Swapping side chains in a minibinder against a protein phosphatase

The target is a serine/threonine protein phosphatase from the PVC group, or possibly one domain of it: MKDIKDTVRSHVRVAYDGSVHKTFRGTDADVRYETEKTVLQFLEERNCDFVPRVIEFDDERLYLVTTNCGQPVRSLSDGKMKSLFRELETFGVRHGDQFERNITYDPVKGRFCVIDFELADIIDENNDDDAGSECDGEESGGADEPKSDMAAEKPRQGRENSAE

The starting minibinder is: MLKVIEEKFNGYYWFKVYKLVNGKWKLIFMRRLSEEDAKRLIRLWRAGYRPSPDYIDRFRKVQ

Here is the predicted structure of the unmutated complex.
């Protein structure tokens, strides 16, 4: 593991396989952890391919493992930066920390990516009535245990961005 | 109440733990392991142990 960030708010490491391991700490760590995990899962379900994908996690330890989106950019025009965050909003997410430090370039995908979703918000356009409260997009059907959970996570069958 | 599932997918074994929350099962823990390591983790969980991420990563490297 290579340490990238070790602060009172988080510990971030990169494994030799490129995966990003983040432990949330300190003030509001549980909220920040749940926000990032939930938003990234929401984006994956909607086929957003320019953000990290959740691989592994431990809710009790506030531990999250994601795919790597490449290295931070050194310079990006304000127009390109704003366009990227606007593109994210078309998937239903407002980033909440819209700065260049949260933009990377992934040479495998050949595009800029957005990272660090701990302050993000899911844009709720159709929740006025709240009568049609959906199952929250998470596939856990309550009392009914799926024999294979992975079937619920296979909506990306035709959207094969290099899995890592 | 907890439910522990071992699942094979795409050449990986997934160790998953669900917790019953308000009548719904919520996935609270998921690690990608070999079959041998997943079985090892299941035994630890059943015995009441909750290994740290670092501990799991160390025995995962043995494979």

All structures and binding outcomes here are computed predictions, not measurements.

Q: Does the mutant with binder swaps p.Phe9Asn, p.Leu27Glu and p.Phe29Met gain or lose affinity compared with the start?

A: It gains predicted affinity and becomes the best design so far. Binder positions 27 and 29 still rest against target Phe57 and Asp58 respectively, and position 9 still makes no lasting contact. The pose shifts and sheds some contacts elsewhere, so the gain has no clear explanation.

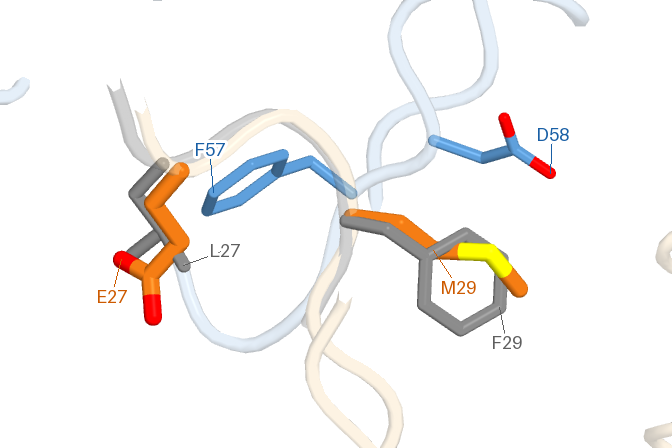
The swaps p.Leu27Glu and p.Phe29Met, with old side chains in gray, new ones in orange, and target Phe57 and Asp58 in blue. In every panel, a dashed line is a polar contact in that particular model; the description keeps to bonds found in a majority of the models.

Q: Does adding p.Ile28Val, p.Arg31Glu and p.Arg60Tyr to that design cost affinity?

A: Yes, predicted affinity falls sharply, and no reliable pose emerges. Binder Ile28 had paired with target Asp59, and both arginines had formed salt bridges with target Glu56. Removing them and adding an acid plausibly turns attraction into repulsion.

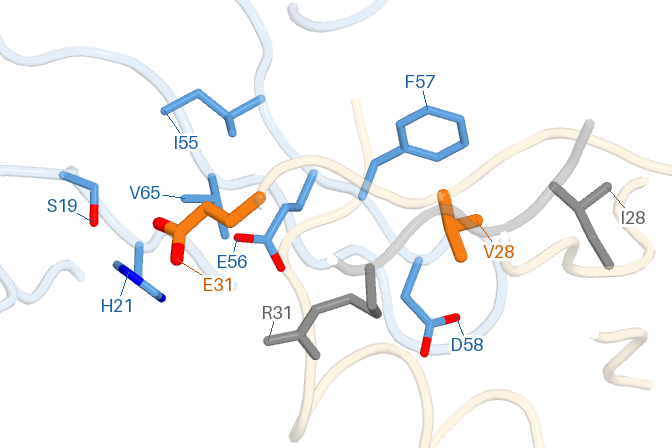
The swaps p.Arg31Glu and p.Ile28Val, overlaid on the earlier pose by target Glu56, Phe57 and Asp58.

Q: How do p.Lys26Glu, p.Asp57Ser and p.Gln63Asn change binding of the best design so far?

A: They badly erode predicted binding, leaving the pose uncertain. Binder Asp57 had hydrogen-bonded to target Tyr63, which serine may be too short to reach. Binder Lys26 had only grazed target Asp59, and binder Gln63 had no stable partner.

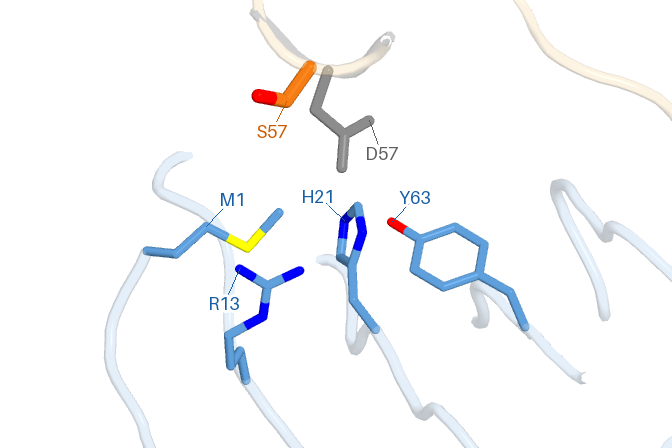
The swap p.Asp57Ser, overlaid on the earlier pose by target Arg13, His21 and Tyr63.

Q: Are p.Glu27Asp and p.Ile28His favourable or unfavourable?

A: Strongly unfavourable, by prediction. Binder Asp27 still meets target Phe57, while binder His28 keeps the backbone hydrogen bond to target Asp59 and also reaches target Glu60. These contacts do not explain the loss.

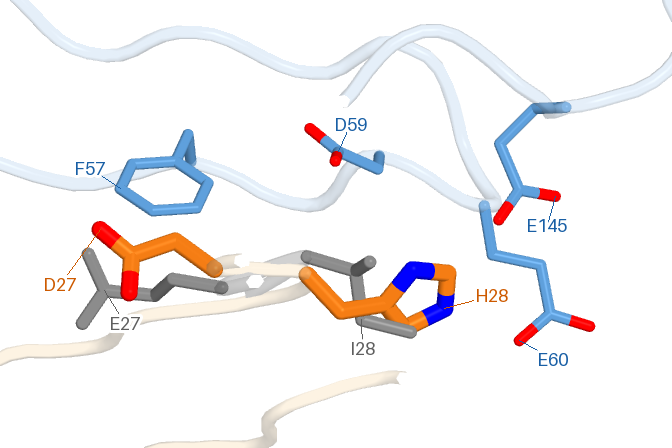
The swaps p.Ile28His and p.Glu27Asp with target Phe57, Asp59 and Glu60.

Q: Should p.Met29Lys with p.Arg60Met be avoided?

A: Yes, modelled binding drops steeply, with no dependable pose. Binder Met29 had lain against target Asp58. Uncharged methionine at binder position 60 cannot keep the salt bridge to target Glu56, which may contribute.

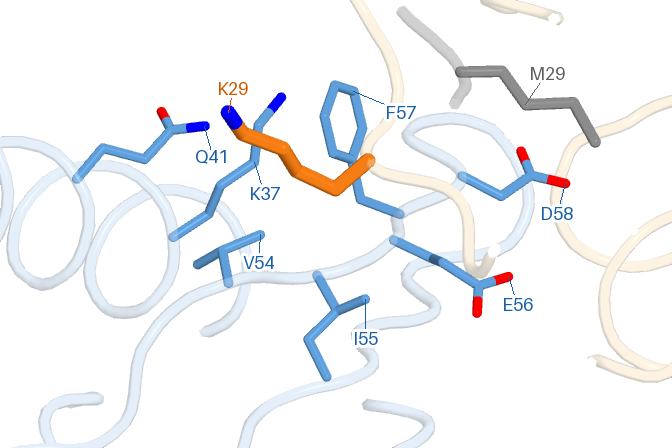
The swap p.Met29Lys, overlaid on the earlier pose by target Glu56, Phe57 and Asp58.

Q: Does the p.Ser52Arg and p.Pro53Val mutant gain or lose affinity?

A: It loses much of its predicted affinity and cannot be placed reliably. Binder Pro53 had nestled against target Arg61 and Tyr63, with binder Ser52 skimming that arginine. Losing the ring or adding a positive charge there could be responsible.

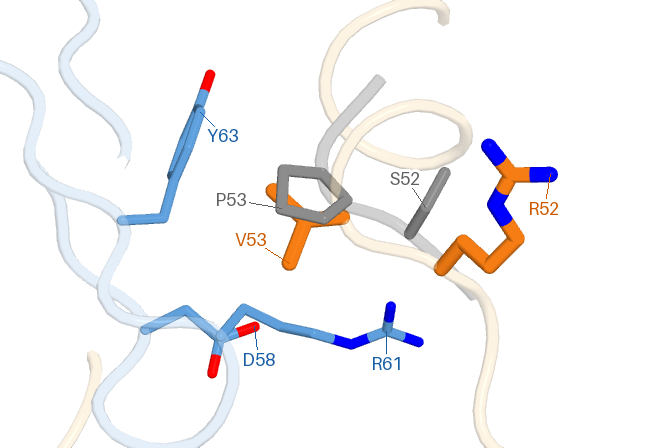
The swaps p.Pro53Val and p.Ser52Arg, overlaid on the earlier pose by target Arg61 and Tyr63.

Q: Does the p.Glu27Leu and p.Met29Arg mutant lose affinity?

A: Yes, predicted affinity falls. Binder Leu27 stays against target Phe57, and binder Arg29 adds salt bridges to target Asp58 and Glu60. But the pose shifts, and binder Arg50, Pro53 and Asp54 lose their respective contacts with target Arg61, Tyr63 and Arg13. Those losses may outweigh the new bridges.

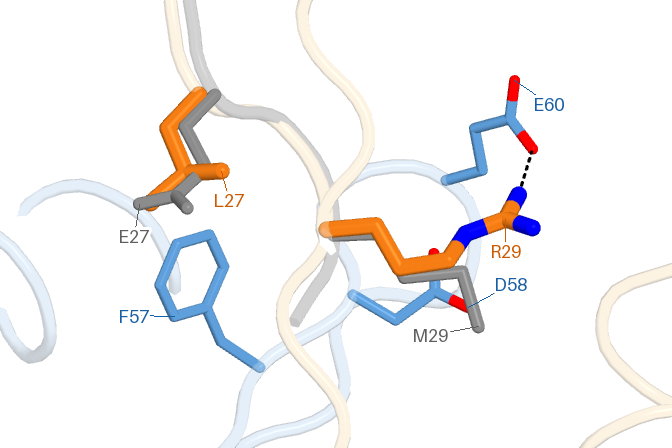
The swaps p.Met29Arg and p.Glu27Leu with target Phe57, Asp58 and Glu60.

Q: What do p.Lys26Arg and p.Met30Tyr do to binding?

A: They greatly weaken it in the prediction, and the pose is unresolved. Binder Met30 had leaned on target Phe57 and paired with its backbone, where a tyrosine ring may be too bulky. The swap at binder position 26, near target Asp59, keeps its charge but could also matter.

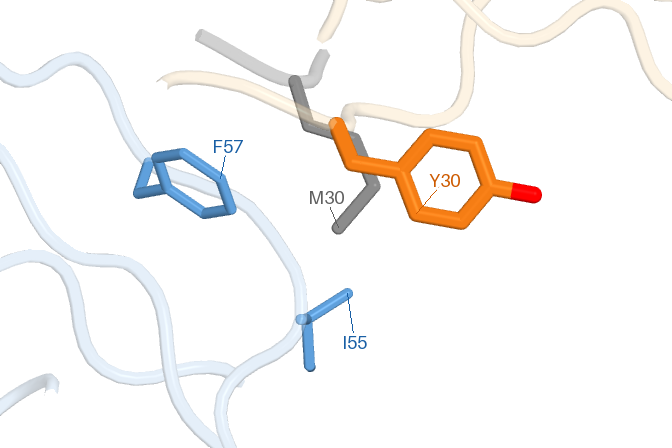
The swap p.Met30Tyr, overlaid on the earlier pose by target Ile55 and Phe57.

Q: Is p.Lys26Gln with p.Gln63Met favourable or unfavourable?

A: The prediction is very unfavourable. Binder position 26 loses its faint touch on target Asp59, and binder position 63 stays unengaged. Binder Arg32 actually gains salt bridges to target Asp17 and Glu56, so the contacts account poorly for the drop.

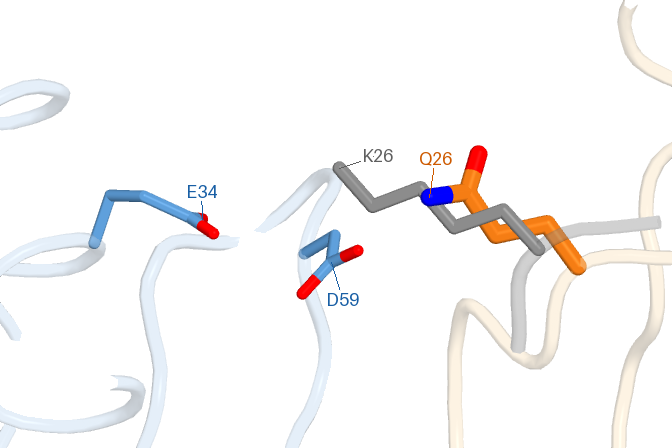
The swap p.Lys26Gln with target Glu34 and Asp59.

Q: Should the combination p.Glu27Gln, p.Met29Asp and p.Arg60Glu be avoided?

A: Yes, predicted binding plunges, and no trustworthy pose remains. The original residues had met target Phe57, Asp58 and Glu56 respectively. Both new acids would therefore face target acids, making repulsion a likely factor.

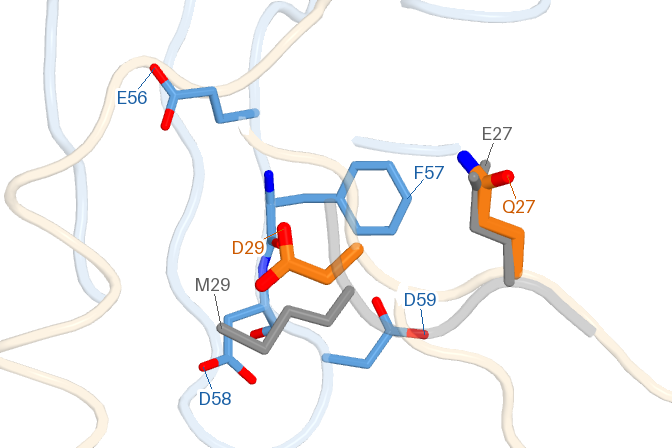
The swaps p.Glu27Gln and p.Met29Asp, overlaid on the earlier pose by target Phe57 and Asp58.

Q: Is affinity gained or lost with p.Lys26Ile, p.Glu27Arg and p.Arg60His?

A: A large loss is predicted, with no settled pose. The swaps alter the binder's contact points with target Asp59, Phe57 and Glu56 at once. Histidine, shorter than arginine and usually neutral, is probably a poor partner for target Glu56.

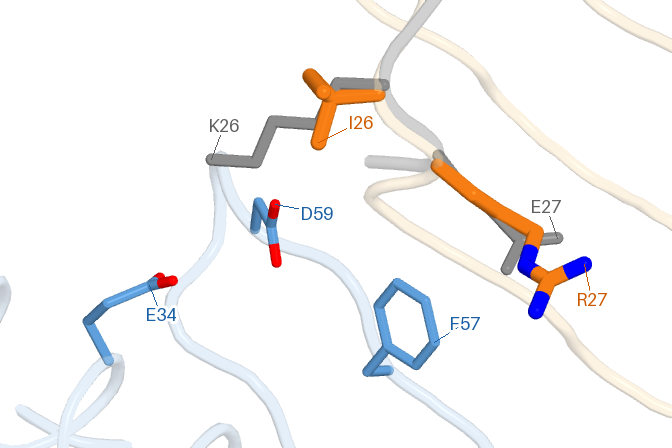
The swaps p.Glu27Arg and p.Lys26Ile, overlaid on the earlier pose by target Glu34, Phe57 and Asp59.

Q: Does the p.Arg31Thr and p.Asp57Leu mutant lose affinity?

A: Yes, computed affinity falls a long way, and the binder sits differently. Its salt bridge from position 31 to target Glu56 becomes a hydrogen bond, and its Leu57 cannot hydrogen-bond to target Tyr63. Either change could hurt.

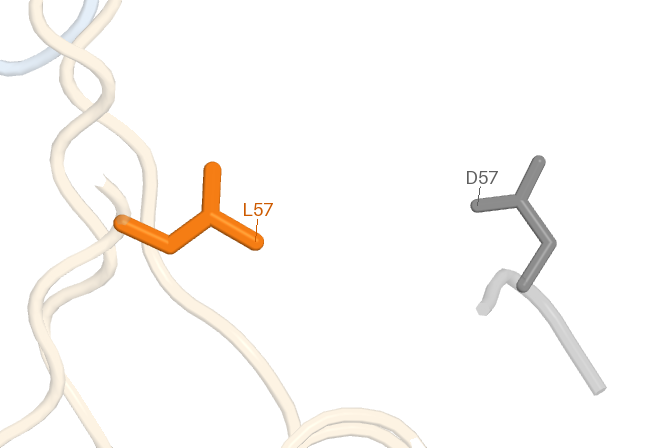
The swap p.Asp57Leu in the new pose, with no target residue near enough to draw.

Q: How do p.Met30Gln and p.Ser52Gly change binding?

A: They boost predicted binding, and both join the best design so far. Binder Gln30 keeps methionine's contacts with target Phe57, and its amide adds a hydrogen bond to the backbone of target Ile55. Binder Gly52, like serine, just brushes target Arg61. As the pose shifts, binder Arg31 and Arg32 settle against target Glu56 and Ile55 respectively. The added bond may help, though neither swap is tested alone.

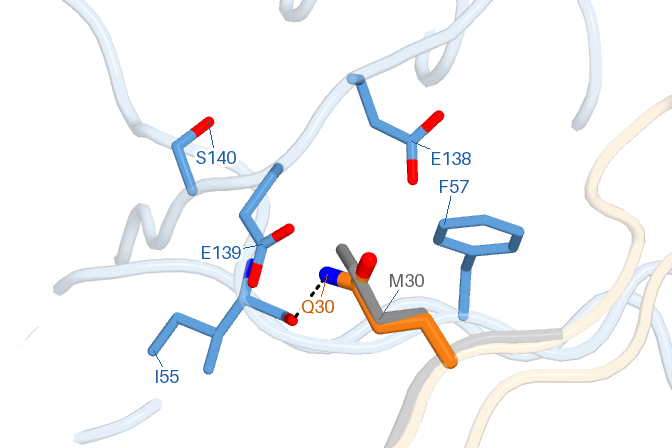
The swap p.Met30Gln with target Ile55 and Phe57.

Q: Are p.Lys26Tyr and p.Ile56Tyr favourable or unfavourable on this new background?

A: Markedly unfavourable, as modelled. Binder position 26 loses its light contacts with target Glu34 and Asp59. Binder Tyr56 newly grazes target Tyr63, while binder Pro53 parts from that residue in a shifted pose, perhaps through crowding.

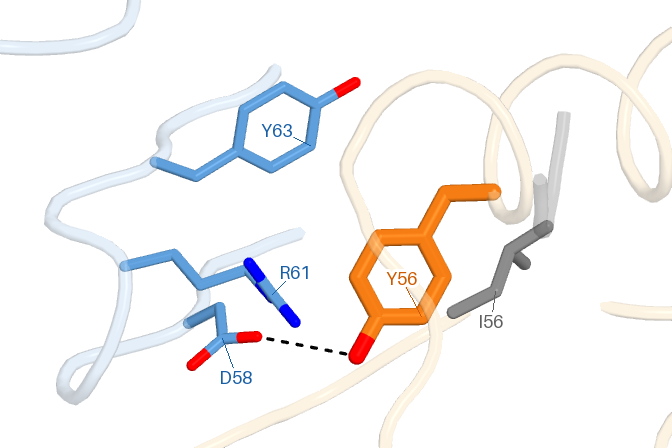
The swap p.Ile56Tyr with target Asp58, Arg61 and Tyr63.

Q: Should p.Pro51Lys with p.Asp57Trp be avoided?

A: Yes, expected binding drops heavily, and the pose changes. Binder position 51 gives up a slight contact with target Arg61, and binder Trp57 lacks aspartate's hydrogen bond to target Tyr63. A large ring may fit this spot poorly.

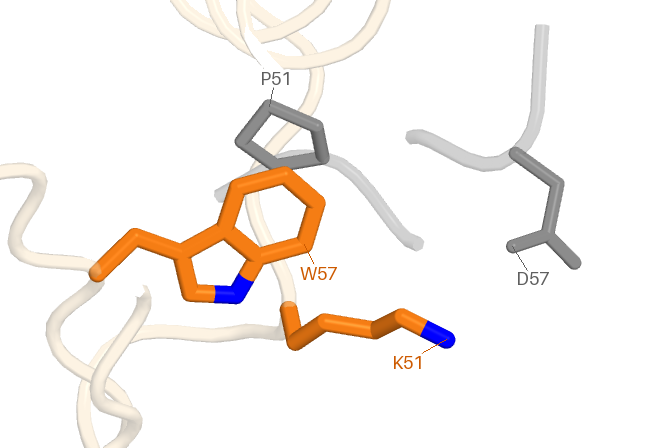
The swaps p.Asp57Trp and p.Pro51Lys in the new pose, with no target residue near enough to draw.

Q: Does the p.Glu27Gly and p.Asp57Asn mutant gain or lose affinity?

A: It gains predicted affinity, and both swaps are carried forward. Binder Gly27 trades contact with target Phe57 for a backbone hydrogen bond to target Lys37, while binder Asn57 keeps the bond to target Tyr63. In the shifted pose, binder Lys26 forms salt bridges with target Glu34 and Asp59, and binder Trp14 returns to target Ile55. Shedding two negative charges may suit this acidic surface.

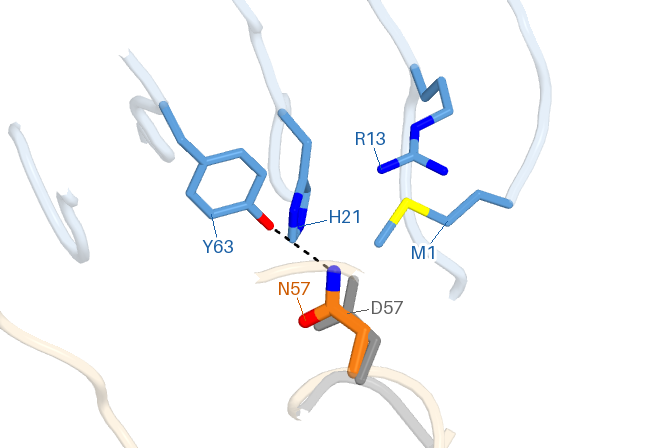
The swap p.Asp57Asn with target Arg13, His21 and Tyr63.

Q: Does adding p.Met29Tyr and p.Arg31Lys cost affinity?

A: Yes, the predicted loss is large, and the pose is different. Binder Tyr29 still lies against target Asp58. Binder Lys31 keeps the salt bridge to target Glu56 but not arginine's close packing, hinting that charge alone may not suffice.

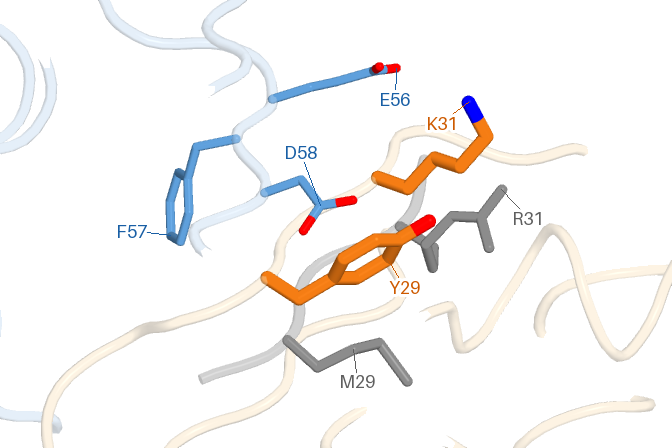
The swaps p.Arg31Lys and p.Met29Tyr with target Glu56, Phe57 and Asp58.

Q: How do p.Asn9Met and p.Arg32Phe affect binding?

A: They severely erode predicted binding, leaving no credible pose. Binder Asn9 had no lasting contact, but binder Arg32 had lain along target Ile55 and Glu56 and formed a salt bridge with target Asp17. Phenylalanine cannot supply that bridge, making it the likelier cause.

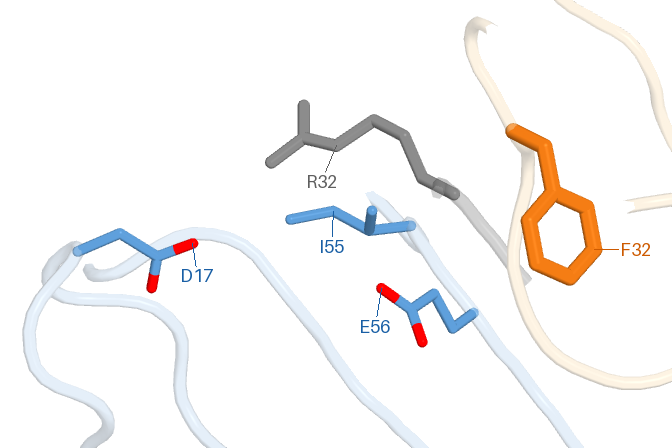
The swap p.Arg32Phe, overlaid on the earlier pose by target Asp17, Ile55 and Glu56.

The best design overall carries p.Phe9Asn, p.Leu27Gly, p.Phe29Met, p.Met30Gln, p.Ser52Gly and p.Asp57Asn. It is predicted to bind far better than the start, through a confidently modelled interface.

Its sequence is: MLKVIEEKNNGYYWFKVYKLVNGKWKGIMQRRLSEEDAKRLIRLWRAGYRPGPDYINRFRKVQ

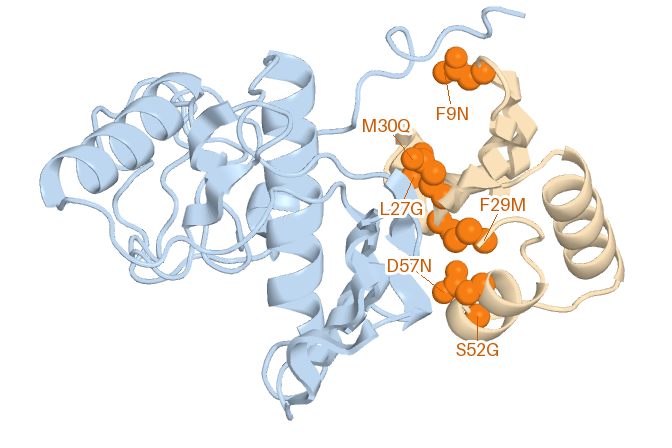
The final complex, with the target pale blue, the binder pale orange and side chains changed from the start as orange spheres.

What does this target want from a binder? The predictions favour a strand that pairs with the target's acidic strand, with backbone hydrogen bonds from binder Ile28 and Gln30 to target Asp59 and Phe57. On the binder strand, they prefer glycine at 27, flexible, uncharged methionine at 29, and an amide at 30 that reaches the target backbone. They also favour positive charges around it: binder Lys26 for target Glu34 and Asp59, binder Arg31 and Arg60 for target Glu56, and binder Arg32 for target Asp17.

On the binder helix, the favoured residues are Pro53 against target Arg61 and Tyr63, an acid at binder position 54 for target Arg13, and a compact hydrogen-bonding residue such as binder Asn57 for target Tyr63. The predictions argue against acids facing target Glu56 or Asp58, replacing those positive residues, and bulky rings at binder positions 30, 56 or 57. Because every mutant combines swaps, these preferences for single positions remain inferences.